Side-chain preferences of a minibinder against aspartate kinase

The surface of aspartate kinase covered by this binder consists of an exposed helix, the loop that follows it and the adjoining strands. The helix presents mostly small side chains, whereas the strands mix hydrophobic and polar groups. All structures and binding effects described here are computational predictions, with no experimental measurement behind them.

Target sequence: MSGETNLTTLIRNMSPVLQAGEFVFSTVKNTDNIPREDSIGEFKEQEGVTIILDRKKAEQLNLSYEYIASWITLKIHSSLDAVGLTAIFSTELAKHEISCNVISGYYHDHIFVDKKDENKAISVLKKLSKNYEE

Starting binder sequence (93 residues): SRLPEMIRAALEEFKERGVFDDPEKKEEFLREFEEKFPLLDLDEENADFTVRPEAAGKLSSENEKDYFAELYGFLFQFGNRYFFFFFRFKSSQ

Computed backbone of the complex, before any changes:
Amino acid sequence: MSGETNLTTLIRNMSPVLQAGEFVFSTVKNTDNIPREDSIGEFKEQEGVTIILDRKKAEQLNLSYEYIASWITLKIHSSLDAVGLTAIFSTELAKHEISCNVISGYYHDHIFVDKKDENKAISVLKKLSKNYEE
Amino acid sequence: SRLPEMIRAALEEFKERGVFDDPEKKEEFLREFEEKFPLLDLDEENADFTVRPEAAGKLSSENEKDYFAELYGFLFQFGNRYFFFFFRFKSSQ
């Protein structure tokens, strides 16, 4: 079944879930020395490969990072064609001065926020979902 | 408020990814930006923005926060047309 595309339905049913653990964004020239099972996500850029992985694993691999992230998954199955979803939740987080990184997976959107903001981010997203269009 | 810093970080990401160097992406961005945020001037070369002088008095402290938050959301959505994910802040170069 294709993902949901109705924006109101998507927002009201986002179902944000905080994943256990601590995660980091790092960059490497290549992933030859990065065990595939350790990488949660990868994106090839002109300057190198951005990788997302468990903080402790990154430290074991001597990878640098600039912040420790918490991983929030939106459990609703969204379509990549869903216009406006990212703008709405990123705007709401920004009203509370929370920036985020978003990875749109095949099934779900994944939101990474600074760990210090994880509880507030979850609360903001749940309130947005409950009150949308009020 | 940290919203201006958040917006500048997003604009810096756009600059680093070549959005403003691609004529078609730049035109698309500027057209949508000017339509949605007529109270602001964009400085794409320096990854910055300012409130137009003629907009003085149209932005209270409260509606300014909402206006800037909408700009941030717009930048995130625009970036998602071309990138898989969007970094929150970049470290200083």

Initially, binder helix 4 lies along the target helix, from T86 to K95. The start of the binder chain, leading into helix 1, meets target A94, E97 and S99, and a phenylalanine-rich loop near the binder's C-terminus runs across the strands. Each mutant is made from, and compared with, the best design so far, called the working design.

(1) The edit F87→T shortens a binder loop residue whose ring rests against target F25, T50 and N101 and whose backbone hydrogen-bonds to N101. Predicted affinity is essentially unchanged, and the edit is not kept. Threonine gives up the ring's contacts but retains the backbone bond, which suggests that the ring is dispensable in this setting.

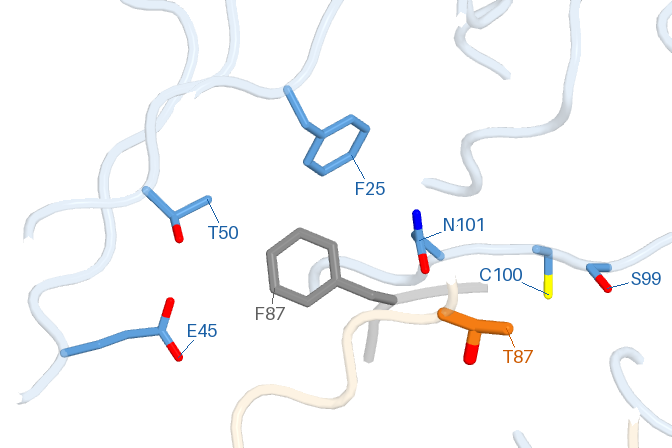
F87→T near target F25, T50 and N101, with the old side chain in gray, the new one in orange and target residues in blue. The close-ups each come from a single predicted structure, whose polar contacts are dashed; some don't hold up in repeat predictions, and the text doesn't count them.

(2) K90→Y alters a residue further along the same loop that has no persistent contact with the target. The edit is predicted to be neutral and is set aside. The tyrosine forms a hydrogen bond to target S99, but through its backbone, so the ring itself appears to add little.

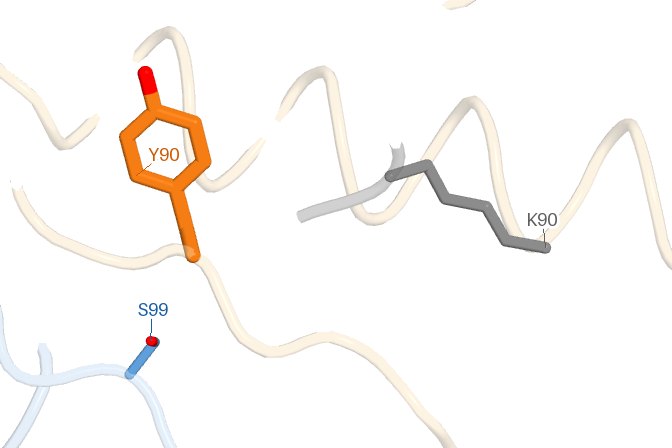
K90→Y near target S99, with the old binder laid onto the new pose.

(3) F85→Y adds a hydroxyl to a loop ring that lies against target F43 and I103. The mutant is neither a better nor a poorer predicted binder, and phenylalanine stays. The tyrosine keeps I103, trades F43 for F25 and T50, and hydrogen-bonds to T50. This partly polar patch seems to accommodate either ring.

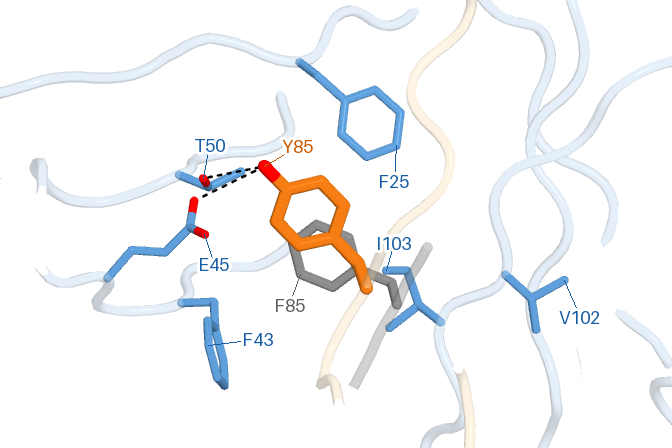
F85→Y among target F25, F43, T50 and I103.

(4) S1→R + M6→D + F85→Y combines that tyrosine with edits near the N-terminus. Binder S1 hydrogen-bonds to target E97, M6 lies over A94, E97 and S99, and F85 touches F43 and I103. The predicted effect is negative, and the mutant is discarded. It cannot be placed reliably on the target, so no new contacts can be assigned. Since F85→Y is tolerated alone, suspicion falls on the other edits, perhaps on the acid introduced beside E97.

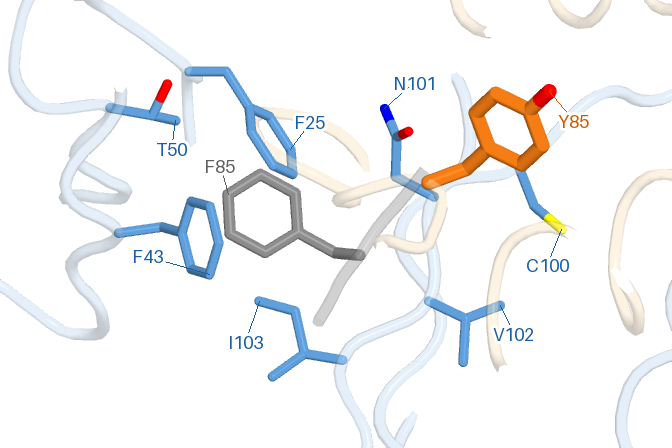
F85→Y near target F25, F43 and I103, with the mutant laid onto the earlier design's pose.

(5) L3→Y + D66→A + A69→I changes residues facing the end of the target helix. Binder L3 contacts A94, D66 only grazes K95, and A69 sits against A94 and K95 while its backbone hydrogen-bonds to T91. The combination is expected to reduce affinity and is dropped. Its binding mode is uncertain. Larger side chains at positions 3 and 69 could crowd the helix, although no single edit can be blamed.

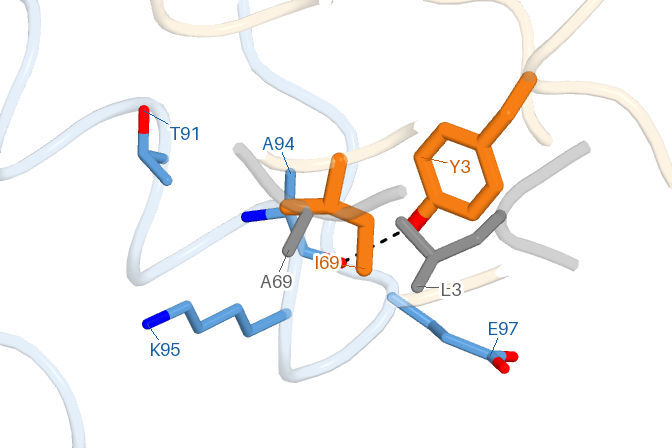
A69→I and L3→Y beside target T91, A94, K95 and E97.

(6) In S1→L + R2→I + F76→Y, the first two residues both hydrogen-bond to target E97, R2 through its backbone, and R2 also lies near the like-charged K116. F76, in helix 4, contacts S90, C100 and V102. This mutant is a poorer predicted binder, leaving the starting sequence as the working design. No dependable arrangement of the complex emerges. Loss of the serine's hydrogen bond and burial of a new hydroxyl at position 76 are both possible causes.

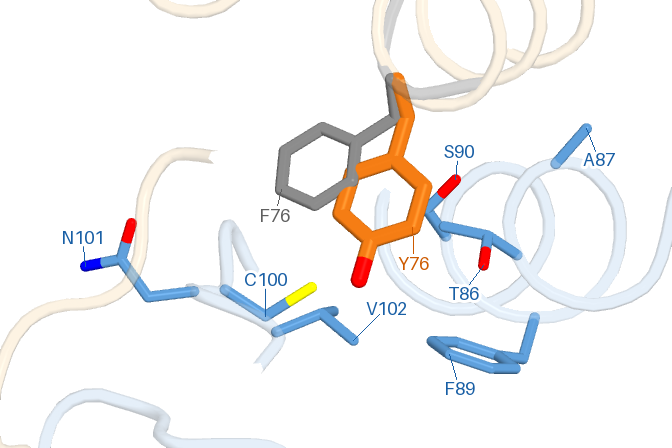
F76→Y near target S90, C100 and V102, with the mutant laid onto the earlier design's pose.

(7) R88→M removes the charge from a loop residue that engages the target through a backbone hydrogen bond to N101. Predicted affinity is much higher, and the mutant becomes the working design. Methionine keeps that bond, and the differences appear elsewhere. Binder Y72 now hydrogen-bonds to the backbone of target C100, while F89 touches V113 and forms a backbone bond to N101 as F87 loses its own. The benefit is therefore probably indirect, with removal of the arginine letting the loop and helix 4 settle more favorably.

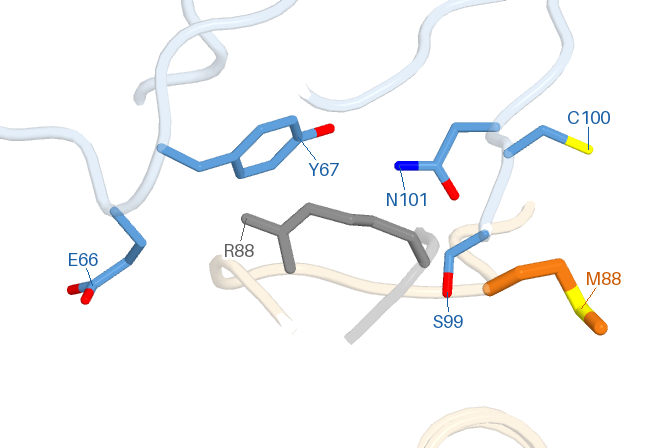
R88→M near target Y67, S99, C100 and N101.

(8) F76→L acts on the helix 4 ring, which by now touches target T86, S90, C100, N101 and V102. The edit is expected to enhance affinity and is carried forward. Leucine reaches T86, S90 and V102 but not C100 or N101, and binder N80 loses its hydrogen bond to T86. These losses do not explain the gain. Possibly a smaller hydrophobic side chain fits between the target's helix and strand with less strain.

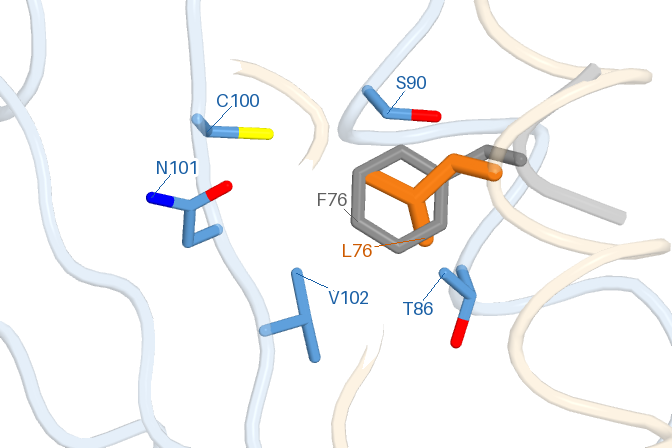
F76→L among target T86, S90, C100, N101 and V102.

(9) F14→L + M88→P + K90→R spans helix 1 and the loop. F14 has no lasting target contact, M88 makes the backbone bond to N101, and K90 now brushes target E66 and Y67. The predicted effect is positive, and all three edits enter the working design. L14 remains out of contact, P88 only skims C100 and N101, and R90 forms a salt bridge with target E45. In helix 4, Q77 gains a hydrogen bond to the G84 backbone and N80 regains its bond to T86, while A69 loses its bond to T91 and L76 withdraws from T86 and V102. The salt bridge and a loop stiffened by proline are plausible contributors, but their shares cannot be separated.

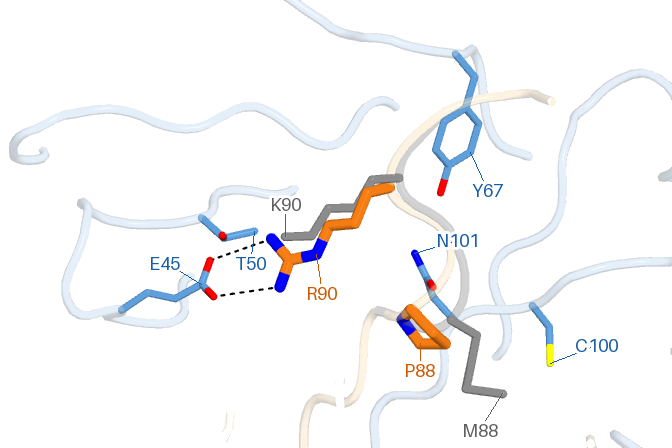
K90→R and M88→P near target E45, Y67, C100 and N101.

(10) M6→D, now made alone, replaces the helix 1 methionine that covers target A94, E97 and I98. It is predicted to be strongly deleterious and is rejected. Aspartate hydrogen-bonds to S99, as does binder R2, and binder K65 gains a salt bridge with E97, but the methionine's packing is gone. The new polar contacts presumably cannot offset uncovering a nonpolar patch and placing a negative charge near E97.

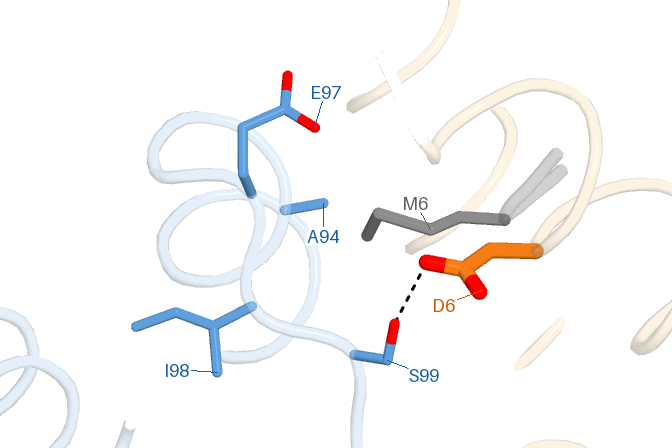
M6→D beside target A94, E97, I98 and S99.

(11) Y72→K removes a helix 4 ring that lies on target S90 and A94 and hydrogen-bonds to the backbone of C100. Predicted affinity is far lower, so tyrosine is retained. The mutant has no well-defined position on the target. A flexible, charged lysine is probably a poor substitute for a side chain that both covers the helix face and ties it to the adjacent loop.

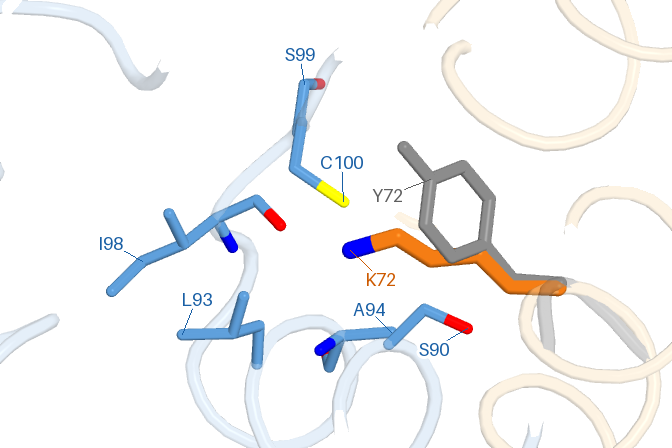
Y72→K near target S90, A94 and C100, with the mutant laid onto the earlier design's pose.

(12) E70→R reverses the charge of a helix 4 residue that leans on target T91. The predicted effect is negligible, and the edit is not adopted. Arginine makes only marginal contact with T91, while binder D66 gains a salt bridge with K95 and F87 exchanges target F43 for I52. Tolerance of either charge suggests a peripheral, solvent-exposed position.

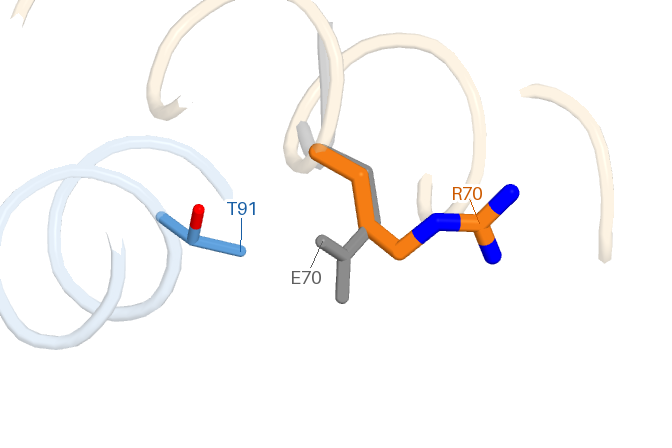
E70→R beside target T91.

(13) Q77→L replaces a glutamine that touches target G84 and A87 and hydrogen-bonds to the backbone of G84, T86 and A87. The result is a poorer predicted binder, and glutamine stays. Leucine keeps only the contact with A87, and binder F87 loses F43. Backbone groups at the start of a helix lack their usual hydrogen-bond partners, which an amide can supply and a hydrocarbon cannot; this likely accounts for the loss.

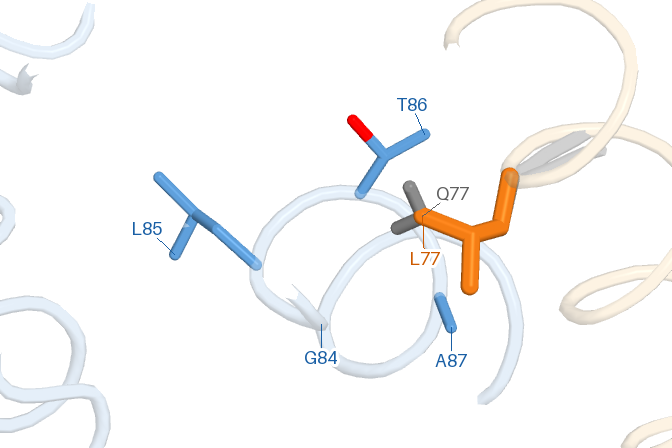
Q77→L near target G84, L85, T86 and A87.

(14) E70→K + Y72→G + F84→E affects helix 4 and the loop. E70 touches target T91, Y72 contacts S90, A94 and the C100 backbone, and F84 rests on S104, with which it shares a backbone-to-backbone hydrogen bond. Together the edits are expected to reduce affinity sharply, and none is kept. The complex cannot be modelled with confidence. Given mutants 11 and 12, loss of the tyrosine is a likelier cause than the charge at position 70, although F84→E may also contribute.

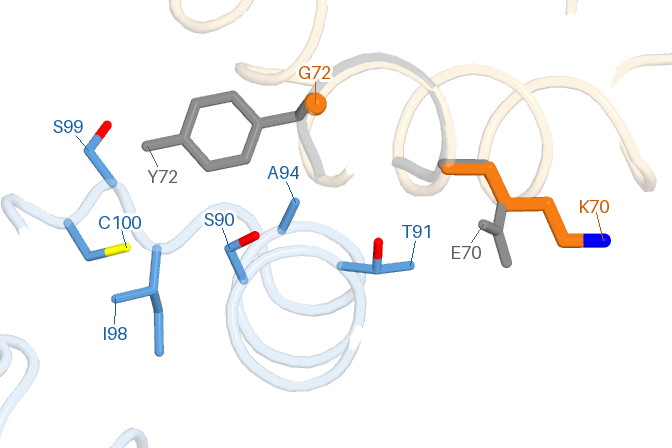
Y72→G and E70→K near target S90, T91, A94 and C100, with the mutant laid onto the earlier design's pose.

(15) M6→I places a branched hydrophobic residue where methionine covers target A94, E97 and I98. The edit is predicted to be deleterious and is not retained. Isoleucine touches E97 and S99 but misses A94 and I98, and new contacts from binder Y72 to S99 and from S92 to K116 do not compensate. Together with the aspartate result, this implies that the site favors methionine's reach and flexibility as well as its nonpolar character.

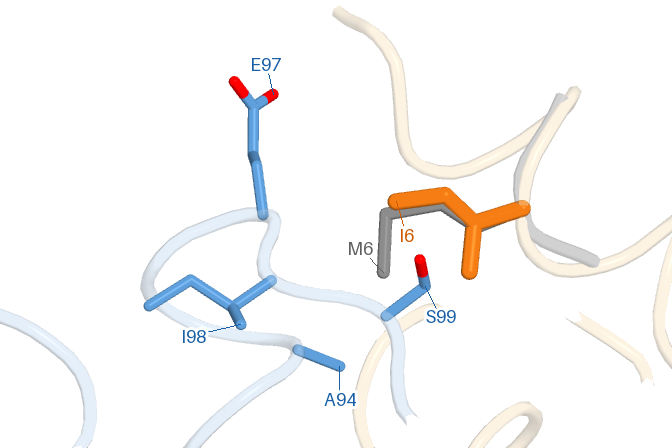
M6→I beside target A94, E97, I98 and S99.

(16) E70→H puts an imidazole in place of the glutamate that contacts target T91. Predicted affinity stays about level, and the working design is unchanged. Histidine preserves the T91 contact, and binder D66 again pairs with K95. As with arginine, that salt bridge brings no evident net benefit, perhaps because it is exposed to solvent.

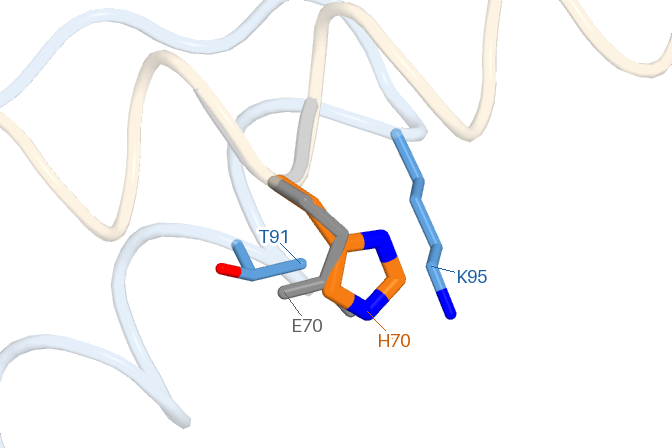
E70→H near target T91 and K95.

(17) In Q77→K + F87→Y + R90→L, the glutamine hydrogen-bonds to the target backbone at G84, T86 and A87, the phenylalanine contacts F25, F43, T50 and N101, and the arginine pairs with E45. The mutant is a much poorer predicted binder and is discarded. K77 merely touches A87. Y87 hydrogen-bonds to E45 and T50 but leaves F25 and F43, and L90 makes a backbone bond to S99 in place of the salt bridge. Loss of the glutamine's bonds fits mutant 13 and probably contributes, but the other edits may share responsibility.

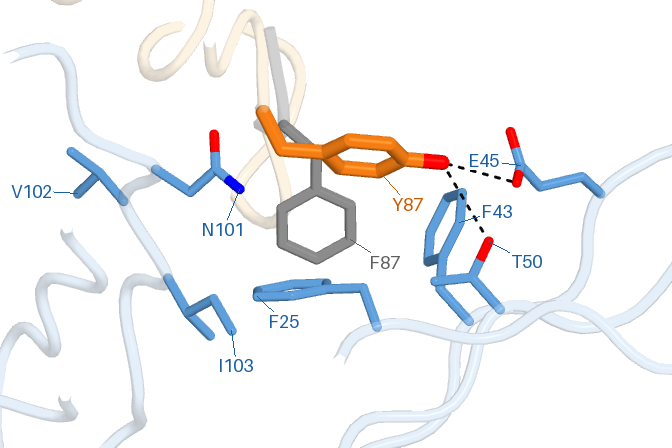
F87→Y among target F25, F43, E45, T50 and N101.

The best design overall is mutant 9, which differs from the start by F14→L + F76→L + R88→P + K90→R. Its predicted affinity is far higher than that of the starting binder, and its interface is modelled with confidence.

Final binder sequence: SRLPEMIRAALEELKERGVFDDPEKKEEFLREFEEKFPLLDLDEENADFTVRPEAAGKLSSENEKDYFAELYGFLLQFGNRYFFFFFPFRSSQ

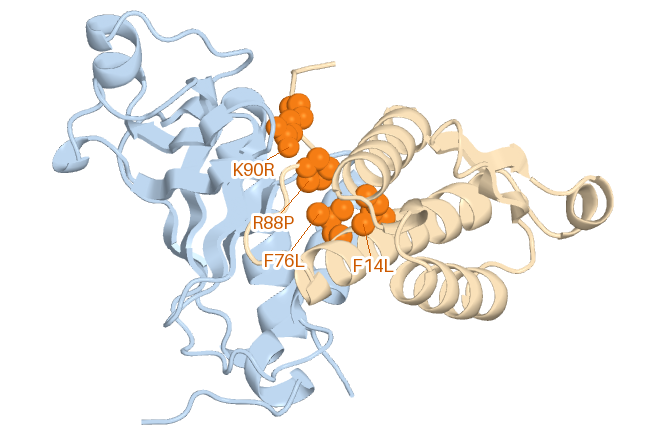
The final complex, with the target in pale blue, the binder in pale orange and the side chains that differ from the start as orange spheres.

Along the target helix, the predictions favor a polar amide at binder position 77 to satisfy the backbone around G84 to A87, and tyrosine at 72 to cover S90 and A94 while bonding to C100. They also favor leucine over phenylalanine at 76, near S90, and a long, flexible, nonpolar methionine at 6, over A94, E97 and I98.

Across the strands, the binder loop makes backbone hydrogen bonds to target N101, V102 and S104 and lays its rings on F25, F43 and I103, though single edits show some latitude at positions 85 and 87. Position 88 is predicted to do better with an uncharged residue than with arginine. Proline there, and arginine at 90 facing target E45, are supported only as part of a combined mutant. Position 70 tolerates varied polar side chains.

The predictions argue against an acidic or β-branched residue at 6, loss of the tyrosine at 72, and replacement of the glutamine at 77 with a side chain that gives up its hydrogen bonds. Added bulk at 3 and 69 also warrants caution, although those edits are not tested in isolation.